The target is an HTH asnC-type domain-containing protein.

Target sequence: MKLSKTDRLLLNELQRDATRNQNELAELVGMSRTSCWRRIRDFERAGLIERRVALLNPKLAGLNIQVLLMVAMTEHTDDNRQRFERHVSLLPEVTECFSVSGERDYVLHVLVKDMESYNEFLNSKILKHPAVRSASSTFALRRVKYSTVLPLPG

Starting minibinder sequence: GKKVSVSVKHAKSGDLPDASLEIDSKVYRDENGERVITQDITVVLSKKTSEELAEKFLKMAEVLLKFDANESKLTIIKLN

Co-folded model of the target and the binder:
């Protein structure tokens, strides 16, 4: 999908604040209201806009422990990958999971209430999984930056 | 079975900005074919580490020891 300068302005404003009404948004980016609404629907139909959600503050939500969990698998077969990835996709504690290059196979972002919750999660949901050979937990001290605004090329 | 060890290290240099806590977990089968989980927990503290952060990390390590399995070991190491 090719993006115009106006398209990029529209998407940037939406990525920062999706609660603006259509008149306000259209005026801000220099489009007619009708063109703006149609273009947003085009982006949604094309899948460029995946969903619109509220972002919560983890500490205020009671999620005080944030962990970067690196997992290495026992065997690097398609079957093991599919099983582990399906398993992880069902874990609410895991907000992101990347298949990565290097000596580790996956990096998981994990949010939990406290250390007791993390210990239970790690042992019962990760280490017990037959595809897991090892796991390394690194605890975040502070989330210095968090942004969902993608840097659109051009 | 599950084996847990905790190492608390004090860094002498100011190279570390705060503190660190890491858990390195490995799963293997012993000579009887039984699953064994080892967890090596490392807490690194320095003179720059605030009292609050140090207490937080030491408390987190204590929780892991308290809920550990059949064997546990605590080691305190001073780094130069």
């Amino acid at each position: 999908m090719k993006l115009s300068k106006t398209d990029r302005l529209l998407l940037n404003e939406l990525q920062r604040d999706a609660t603006r009404n259509q008149n306000e948004l259209a005026e801000l980016v220099g489009m007619s209201r009708t063109s703006c609404w149609r273009r947003i629907r085009d982006f949604e139909r094309a899948g460029l806009i995946e969903r619109r959600v509220a972002l919560l503050n983890p500490k205020l939500a009671g999620l005080n422990i944030q962990v970067l969990l690196m997992v290495a698998m026992t065997e690097h077969t398609d079957d093991n990958r599919q099983r582990f990835e399906r398993h992880v996709s069902l874990l609410p504690e895991v907000t992101e999971c990347f298949s990565v290059s290097g000596e580790r196979d996956y990096v998981l972002h994990v949010l939990v209430k406290d250390m007791e919750s993390y210990n239970e999660f790690l042992n019962s949901k990760i280490l017990k999984h037959p595809a897991v050979r090892s796991a390394s937990s690194t605890f975040a001290l502070r989330r210095v930056k968090y942004s969902t605004v993608l840097p659109l090329p051009g | 079975g599950k084996k847990v060890s905790v190492s608390v290290k004090h860094a002498k240099s100011g190279d570390l900005p705060d503190a660190s806590l890491e858990i390195d977990s490995k799963v293997y089968r012993d000579e009887n074919g039984e699953r064994v989980i080892t967890q090596d927990i490392t807490v690194v503290l320095s003179k720059k580490t605030s009292e609050e952060l140090a207490e937080k990390f030491l408390k987190m390590a204590e929780v892991l020891l308290k809920f550990d399995a059949n064997e546990s070991k605590l080691t305190i190491i001073k780094l130069n």

Every structure and effect on binding described here comes from a structure prediction model, so each is a plausible estimate and none is a measurement.

## Variant 1: R35E+F67G

In the starting design, the first reference, binder Arg35 on strand 3 hydrogen-bonds to the backbone of target Leu127 and rests against Lys128. Binder Phe67, in a loop, lies against target Glu116.

Computed binding stays about level, and the reference stands. Glu35 only grazes target Lys128, Gly67 hardly reaches target Asn119, and binder Lys2 loses its hydrogen bond to target Asn123. Either the lost contacts are worth little or the mutations offset each other.

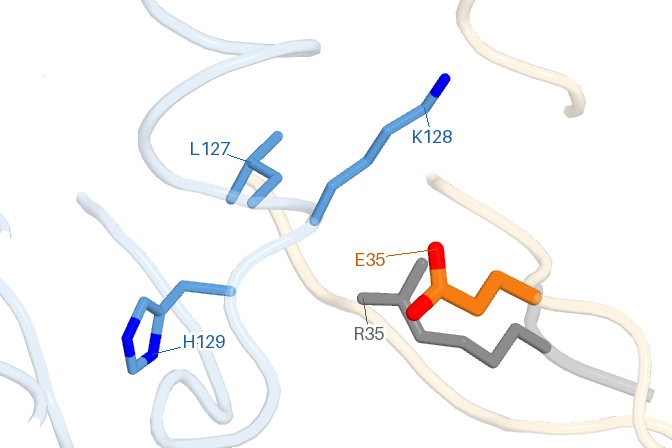
R35E, with the old side chain in gray, the new one in orange, and target Leu127, Lys128 and His129 in blue. These views use one predicted model apiece and draw its polar contacts as dashes; some don't hold up in repeat predictions, and the text doesn't count them.

## Variant 2: V27D

Binder Val27, on strand 2, pairs its backbone with target Arg133 and sets its side chain against target Leu127.

The modelled interaction gets much weaker, and the model cannot place the binder reliably. A likely reason is the cost of pulling a carboxylate out of water next to a leucine. Aspartate is also a poor strand former, which may disturb the pairing.

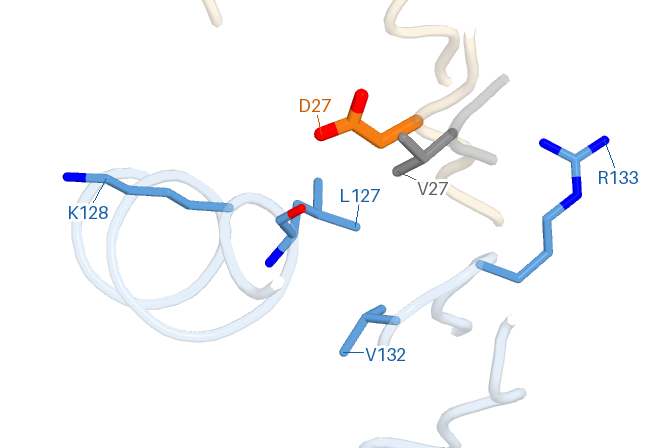
V27D beside target Leu127, Lys128, Val132 and Arg133.

## Variant 3: I37L

This mutation moves the branch point of binder Ile37, a strand 3 residue touching target Leu127.

The prediction is essentially unchanged, so isoleucine stays. Leu37 meets the same target leucine, while at target Asn123 a contact from binder Phe67 appears and the hydrogen bond from binder Lys2 goes. Either aliphatic shape seems to serve here.

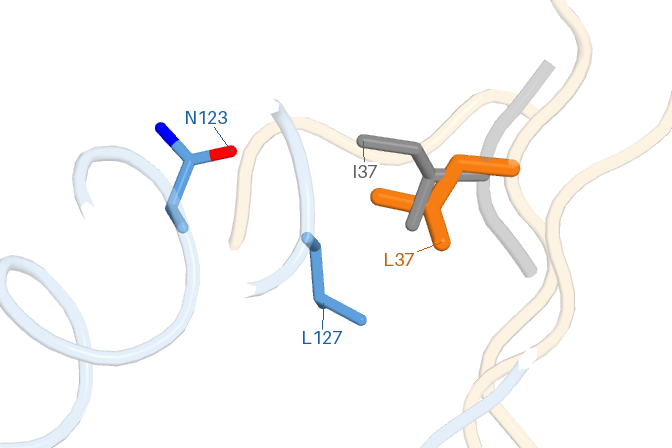
I37L near target Asn123 and Leu127.

## Variant 4: S25W

Binder Ser25 sits on strand 2, close against target Leu127, with its backbone hydrogen-bonded to that of target Ala135.

Tryptophan is expected to hurt. No dependable pose emerges, so its contacts are unknown, but the indole ring is probably too large for a position held so near the target.

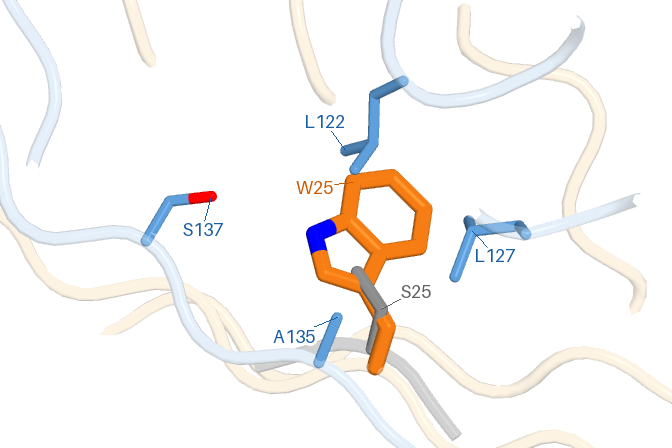
S25W among target Leu122, Leu127, Ala135 and Ser137.

## Variant 5: I23Q+S25A

Both mutations fall on strand 2. Binder Ile23 pairs with the backbone of target Ser137 and contacts Ser137 and Phe139, while binder Ser25 meets target Leu127 and Ala135.

The pair comes out ahead in the prediction and becomes the reference. Gln23 keeps the backbone pairing and trades its packing for a further hydrogen bond to target Ser137. Ala25 retains the contacts of serine.

Elsewhere, binder Val63 gains a backbone hydrogen bond to target Asn119, binder Leu64 exchanges target Asn119 for Phe139, and binder Phe67 reaches target Leu122. Binder Lys2 and Ile37 lose their contacts with target Asn123 and Leu127, respectively. An amide plausibly suits the target's serine, and a methyl group its leucine, but neither mutation can be credited alone.

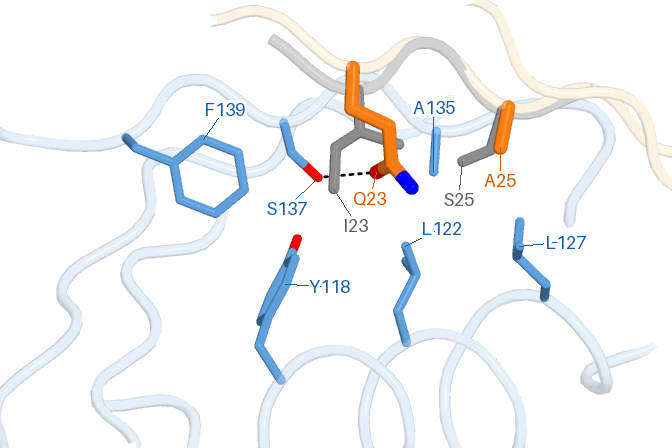
I23Q+S25A with target Tyr118, Leu122, Leu127, Ala135, Ser137 and Phe139.

## Variant 6: E22R

The charge is reversed at binder Glu22, a strand 2 residue that rests on target Thr138 and hydrogen-bonds to it.

By the model, this variant is about as likely to bind as the reference, and it is not carried forward. Arg22 leaves target Thr138 and only brushes Ser136 and Ser137. The original hydrogen bond may add little because water can satisfy the same groups.

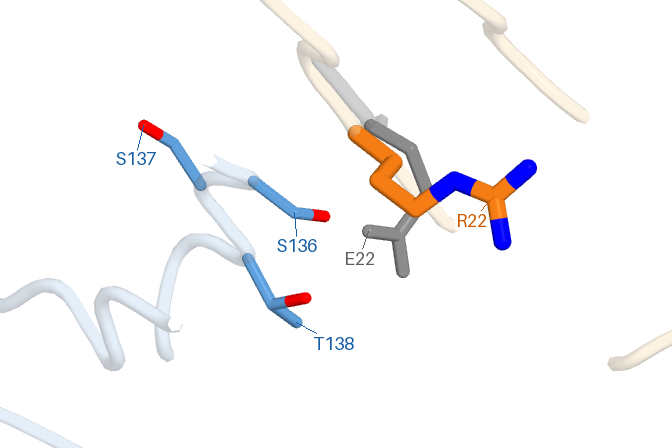
E22R alongside target Ser136, Ser137 and Thr138.

## Variant 7: Q23N

Binder Gln23, which hydrogen-bonds to target Ser137 in addition to pairing with its backbone, is shortened by a methylene group.

Computed binding holds steady, and glutamine remains. Asn23 keeps only the backbone pairing, binder Glu22 lets go of target Thr138, and binder Phe67 leaves target Leu122. The extra hydrogen bond from glutamine therefore looks dispensable and is a doubtful explanation for variant 5.

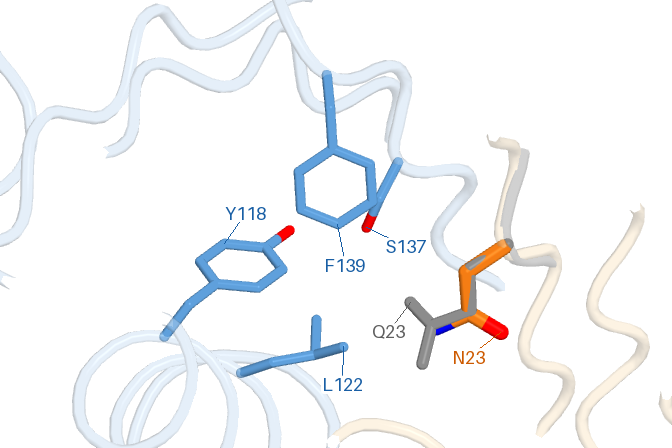
Q23N with target Tyr118, Leu122, Ser137 and Phe139.

## Variant 8: L64R+F67W

In the reference, binder Leu64 on helix 1 lies against target Met115 and Phe139. Binder Phe67 now contacts target Asn119, Leu122, Asn123 and Leu127.

This variant falls far behind in the prediction, with no trustworthy placement of the binder. Arginine would bring a charge onto a nonpolar patch, and tryptophan could crowd the target helix. Either or both may be responsible.

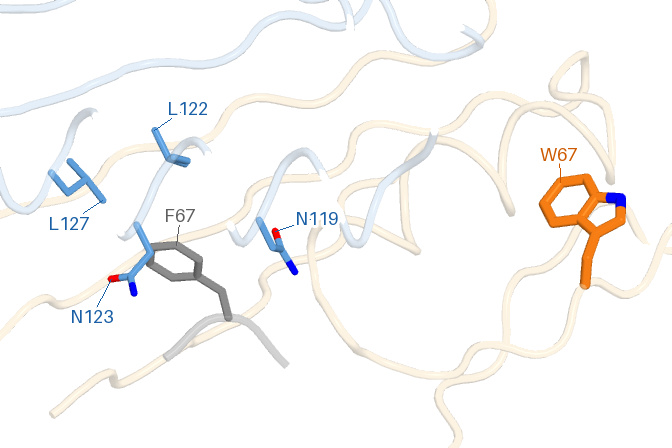
F67W, with the variant laid onto the reference's pose, near target Asn119, Leu122, Asn123 and Leu127.

## Variant 9: F57L

Binder Phe57, on helix 1, rests its ring on Leu141 in a target loop.

With leucine the modelled interaction gets stronger, and F57L joins the reference. Leu57 makes only glancing contact with target Leu141, so the contacts do not explain the gain. Perhaps the smaller side chain lets the helix settle more comfortably.

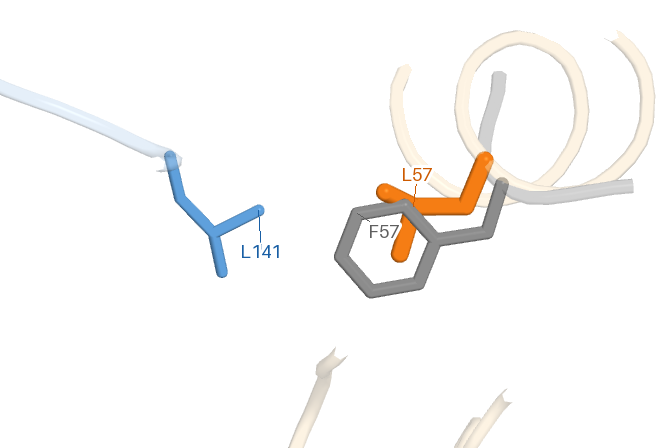
F57L next to target Leu141.

## Variant 10: L21V

On strand 2, binder Leu21 both lies against target Phe139 and pairs with its backbone.

Computed binding goes down. Val21 still touches target Phe139, but the backbone hydrogen bond is gone. The shorter side chain may be unable to cover the aromatic ring as well as leucine does.

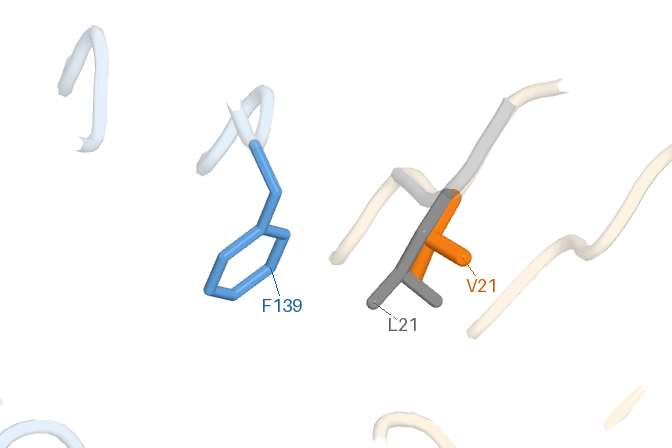
L21V beside target Phe139.

## Variant 11: L57Y+L64Q

These mutations add polar groups to helix 1, where binder Leu57 skims target Leu141 and binder Leu64 contacts target Met115 and Phe139.

The variant is much less likely to bind, by the model, which finds no convincing pose. Tyrosine restores aromatic bulk at position 57, and glutamine puts an amide against nonpolar side chains. The resemblance to variant 8 casts suspicion on the loss of Leu64, though neither variant isolates it.

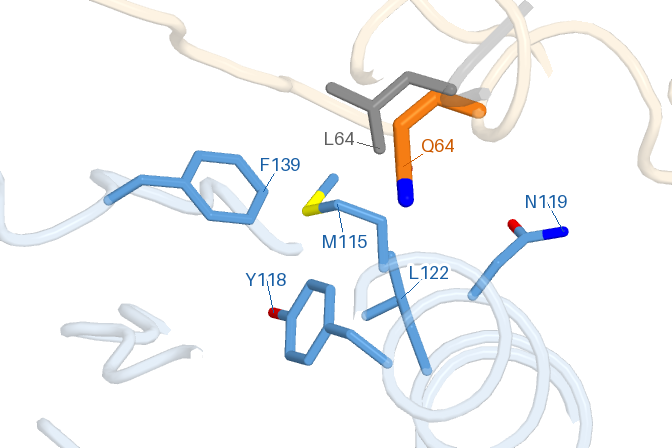
L64Q with target Met115, Tyr118, Asn119, Leu122 and Phe139.

## Variant 12: A25K

A long, charged side chain replaces binder Ala25, which touches target Leu127 and pairs with target Ala135.

Computed binding drops sharply. Lys25 keeps those contacts, reaches target Leu122 and hydrogen-bonds to target Asn123. However, binder Val63 loses its packing with target Glu116 and its backbone hydrogen bond to Asn119, and binder Phe67 leaves target Leu122. Together with S25W, this suggests that a large residue here wedges other parts of the interface apart, even when it makes contacts of its own.

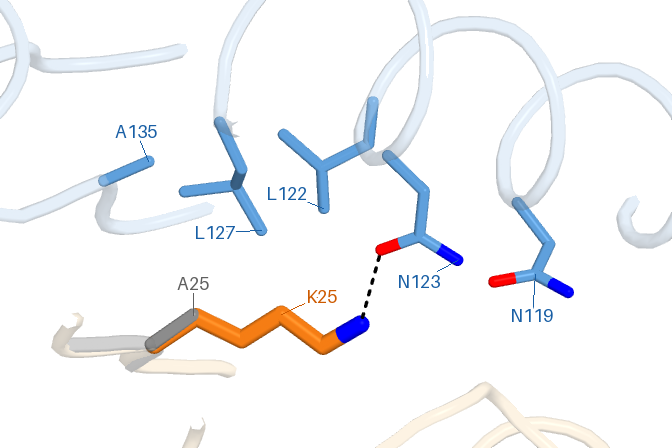
A25K among target Asn119, Leu122, Asn123, Leu127 and Ala135.

## Variant 13: D24H

Binder Asp24, on strand 2, forms a salt bridge with Arg104 in a target loop.

Histidine is expected neither to help nor to hurt, so aspartate stays. His24 hydrogen-bonds to target Ser136 instead. One polar contact may compensate for the other, or neither may contribute much.

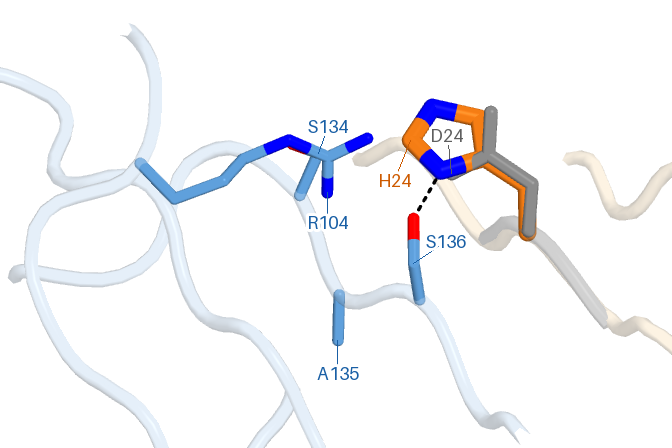
D24H near target Arg104, Ser134, Ala135 and Ser136.

## Variant 14: Q23L+L64N

Binder Gln23, hydrogen-bonded to target Ser137, becomes nonpolar. Binder Leu64, which faces target Met115 and Phe139, becomes polar.

The modelled interaction weakens. Leu23 keeps the backbone pairing and touches target Leu122, which binder Phe67 no longer reaches. Asn64 leaves the nonpolar patch and hydrogen-bonds to target Asn119. Since Q23N suggests that the extra bond from glutamine is expendable, lost packing at position 64 is the likelier cause, although the mutations are not separated.

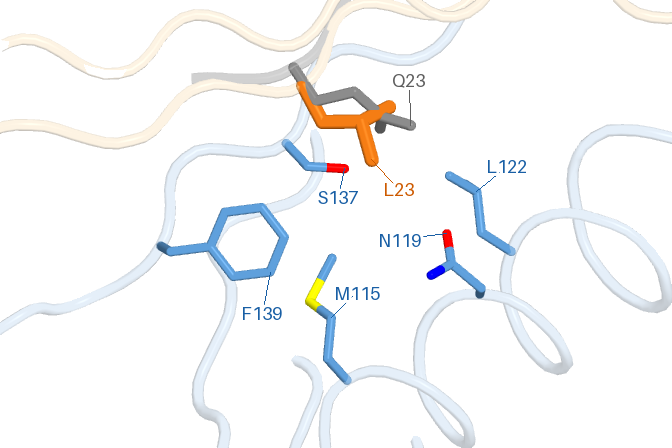
Q23L with target Met115, Asn119, Leu122, Ser137 and Phe139.

## Variant 15: R35Q

This mutation removes the charge from binder Arg35, which hydrogen-bonds to the backbone of target Leu127.

The variant comes out level in the prediction, leaving the reference as it is. Gln35 bonds to the same backbone, and binder Ile37 regains contact with target Leu127. In keeping with variant 1, a positive charge seems unnecessary here.

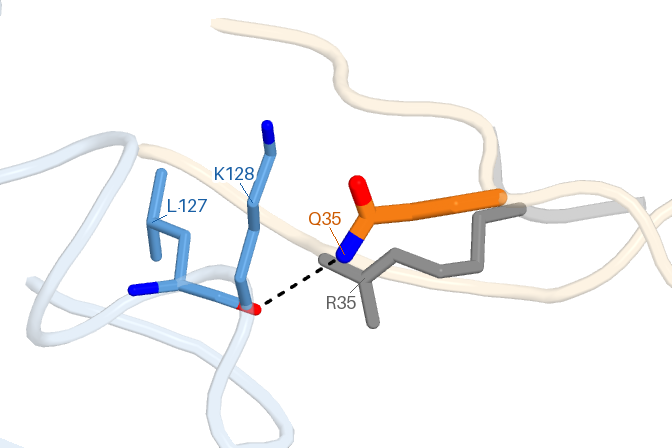
R35Q beside target Leu127 and Lys128.

## Variant 16: F67G

Binder Phe67 spreads its ring across target Asn119, Leu122, Asn123 and Leu127, and glycine removes that side chain entirely.

Computed binding goes up, and this variant becomes the reference. Gly67 only brushes target Asn119 and Asn123. New packing appears between binder Gln23 and target Ser137, binder Ile37 and target Leu127, and binder Val63 and target Asn119. Binder Lys26 and Val27 lose contact with target Ser134 and Leu127, respectively.

Removing the ring, or making the loop more flexible, may let the neighbors seat more closely. The same mutation brings no gain in variant 1, where it accompanies R35E and the ring starts against target Glu116, so its value appears to depend on context.

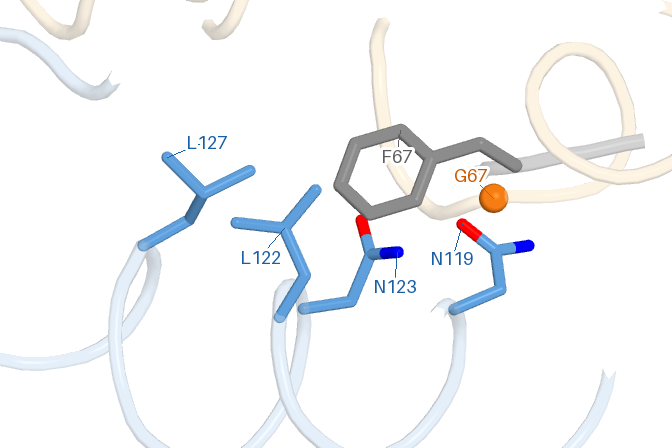
F67G facing target Asn119, Leu122, Asn123 and Leu127.

## Variant 17: L21Q

In the current reference, binder Leu21 lies against target Phe139 without the earlier backbone hydrogen bond.

Glutamine makes the design less likely to bind, by the model. Gln21 still touches target Phe139, so the difference probably lies in the quality of the contact. With L21V, this points to a need for both the reach and the nonpolar surface of leucine.

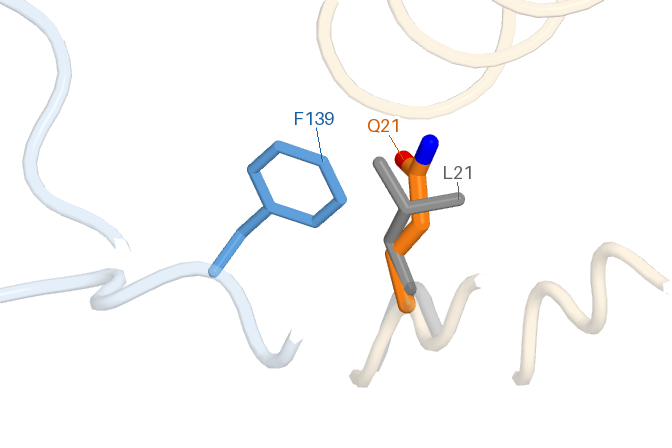
L21Q against target Phe139.

## Variant 18: V63L

Binder Val63, on helix 1, nestles against target Met115, Glu116 and Asn119 and makes a backbone hydrogen bond to Asn119.

Leucine comes out behind in the prediction. It keeps the hydrogen bond and the contacts with target Met115 and Glu116, but no longer packs against Asn119. Its longer, differently branched side chain seems to fit the target helix less closely.

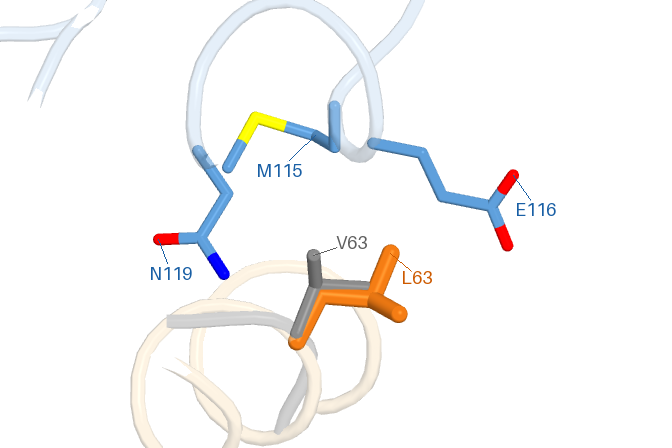
V63L with target Met115, Glu116 and Asn119.

## Variant 19: V63A

Here binder Val63 is trimmed to a methyl side chain where it meets target Met115, Glu116 and Asn119.

The mutation is expected to hurt. Ala63 keeps only the packing with target Met115 and the backbone hydrogen bond to Asn119. Binder Asp68 loses a backbone hydrogen bond to target Asn123, although binder Val27 regains target Leu127. Alanine probably underfills a space that valine matches better than either replacement.

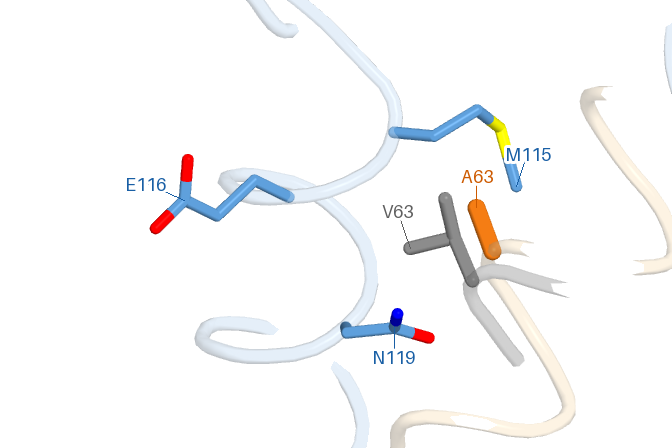
V63A with target Met115, Glu116 and Asn119.

## The resulting design

The best design overall is variant 16, which carries I23Q+S25A+F57L+F67G. Its predicted binding is far better than that of the starting design, and its interface is modelled with confidence.

Final sequence: GKKVSVSVKHAKSGDLPDASLEQDAKVYRDENGERVITQDITVVLSKKTSEELAEKLLKMAEVLLKGDANESKLTIIKLN

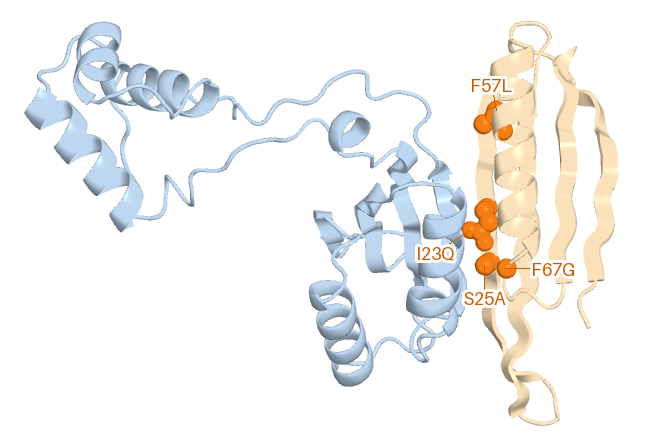
The whole final complex, with the target in pale blue, the binder in pale orange and the side chains that differ from the start as orange spheres.

## What this target wants from a binder

The predictions favor a binder strand running along the target's own, with the backbones of binder positions 23, 25 and 27 paired to target Ser137, Ala135 and Arg133. Position 25 does best small, with alanine in the best design. Position 23 accepts glutamine or asparagine, valine suits position 27, and leucine is preferred at 21, against target Phe139.

On the binder helix, Met60 and Leu64 cover target Met115 and Phe139. Every variant with a polar residue at 64 falls behind, though each carries a second mutation. Valine is the best fit tried at 63, while leucine at 57 and glycine at 67 are favored over phenylalanine, the glycine only in the later context. Binder positions 22, 24, 35 and 37 tolerate the substitutions tried.

The predictions argue against bulk at binder position 25, aspartate at 27, a shorter or polar residue at 21, resizing Val63, and probably any polar replacement for Leu64. They favor a close nonpolar fit around the paired strand over added side-chain hydrogen bonds.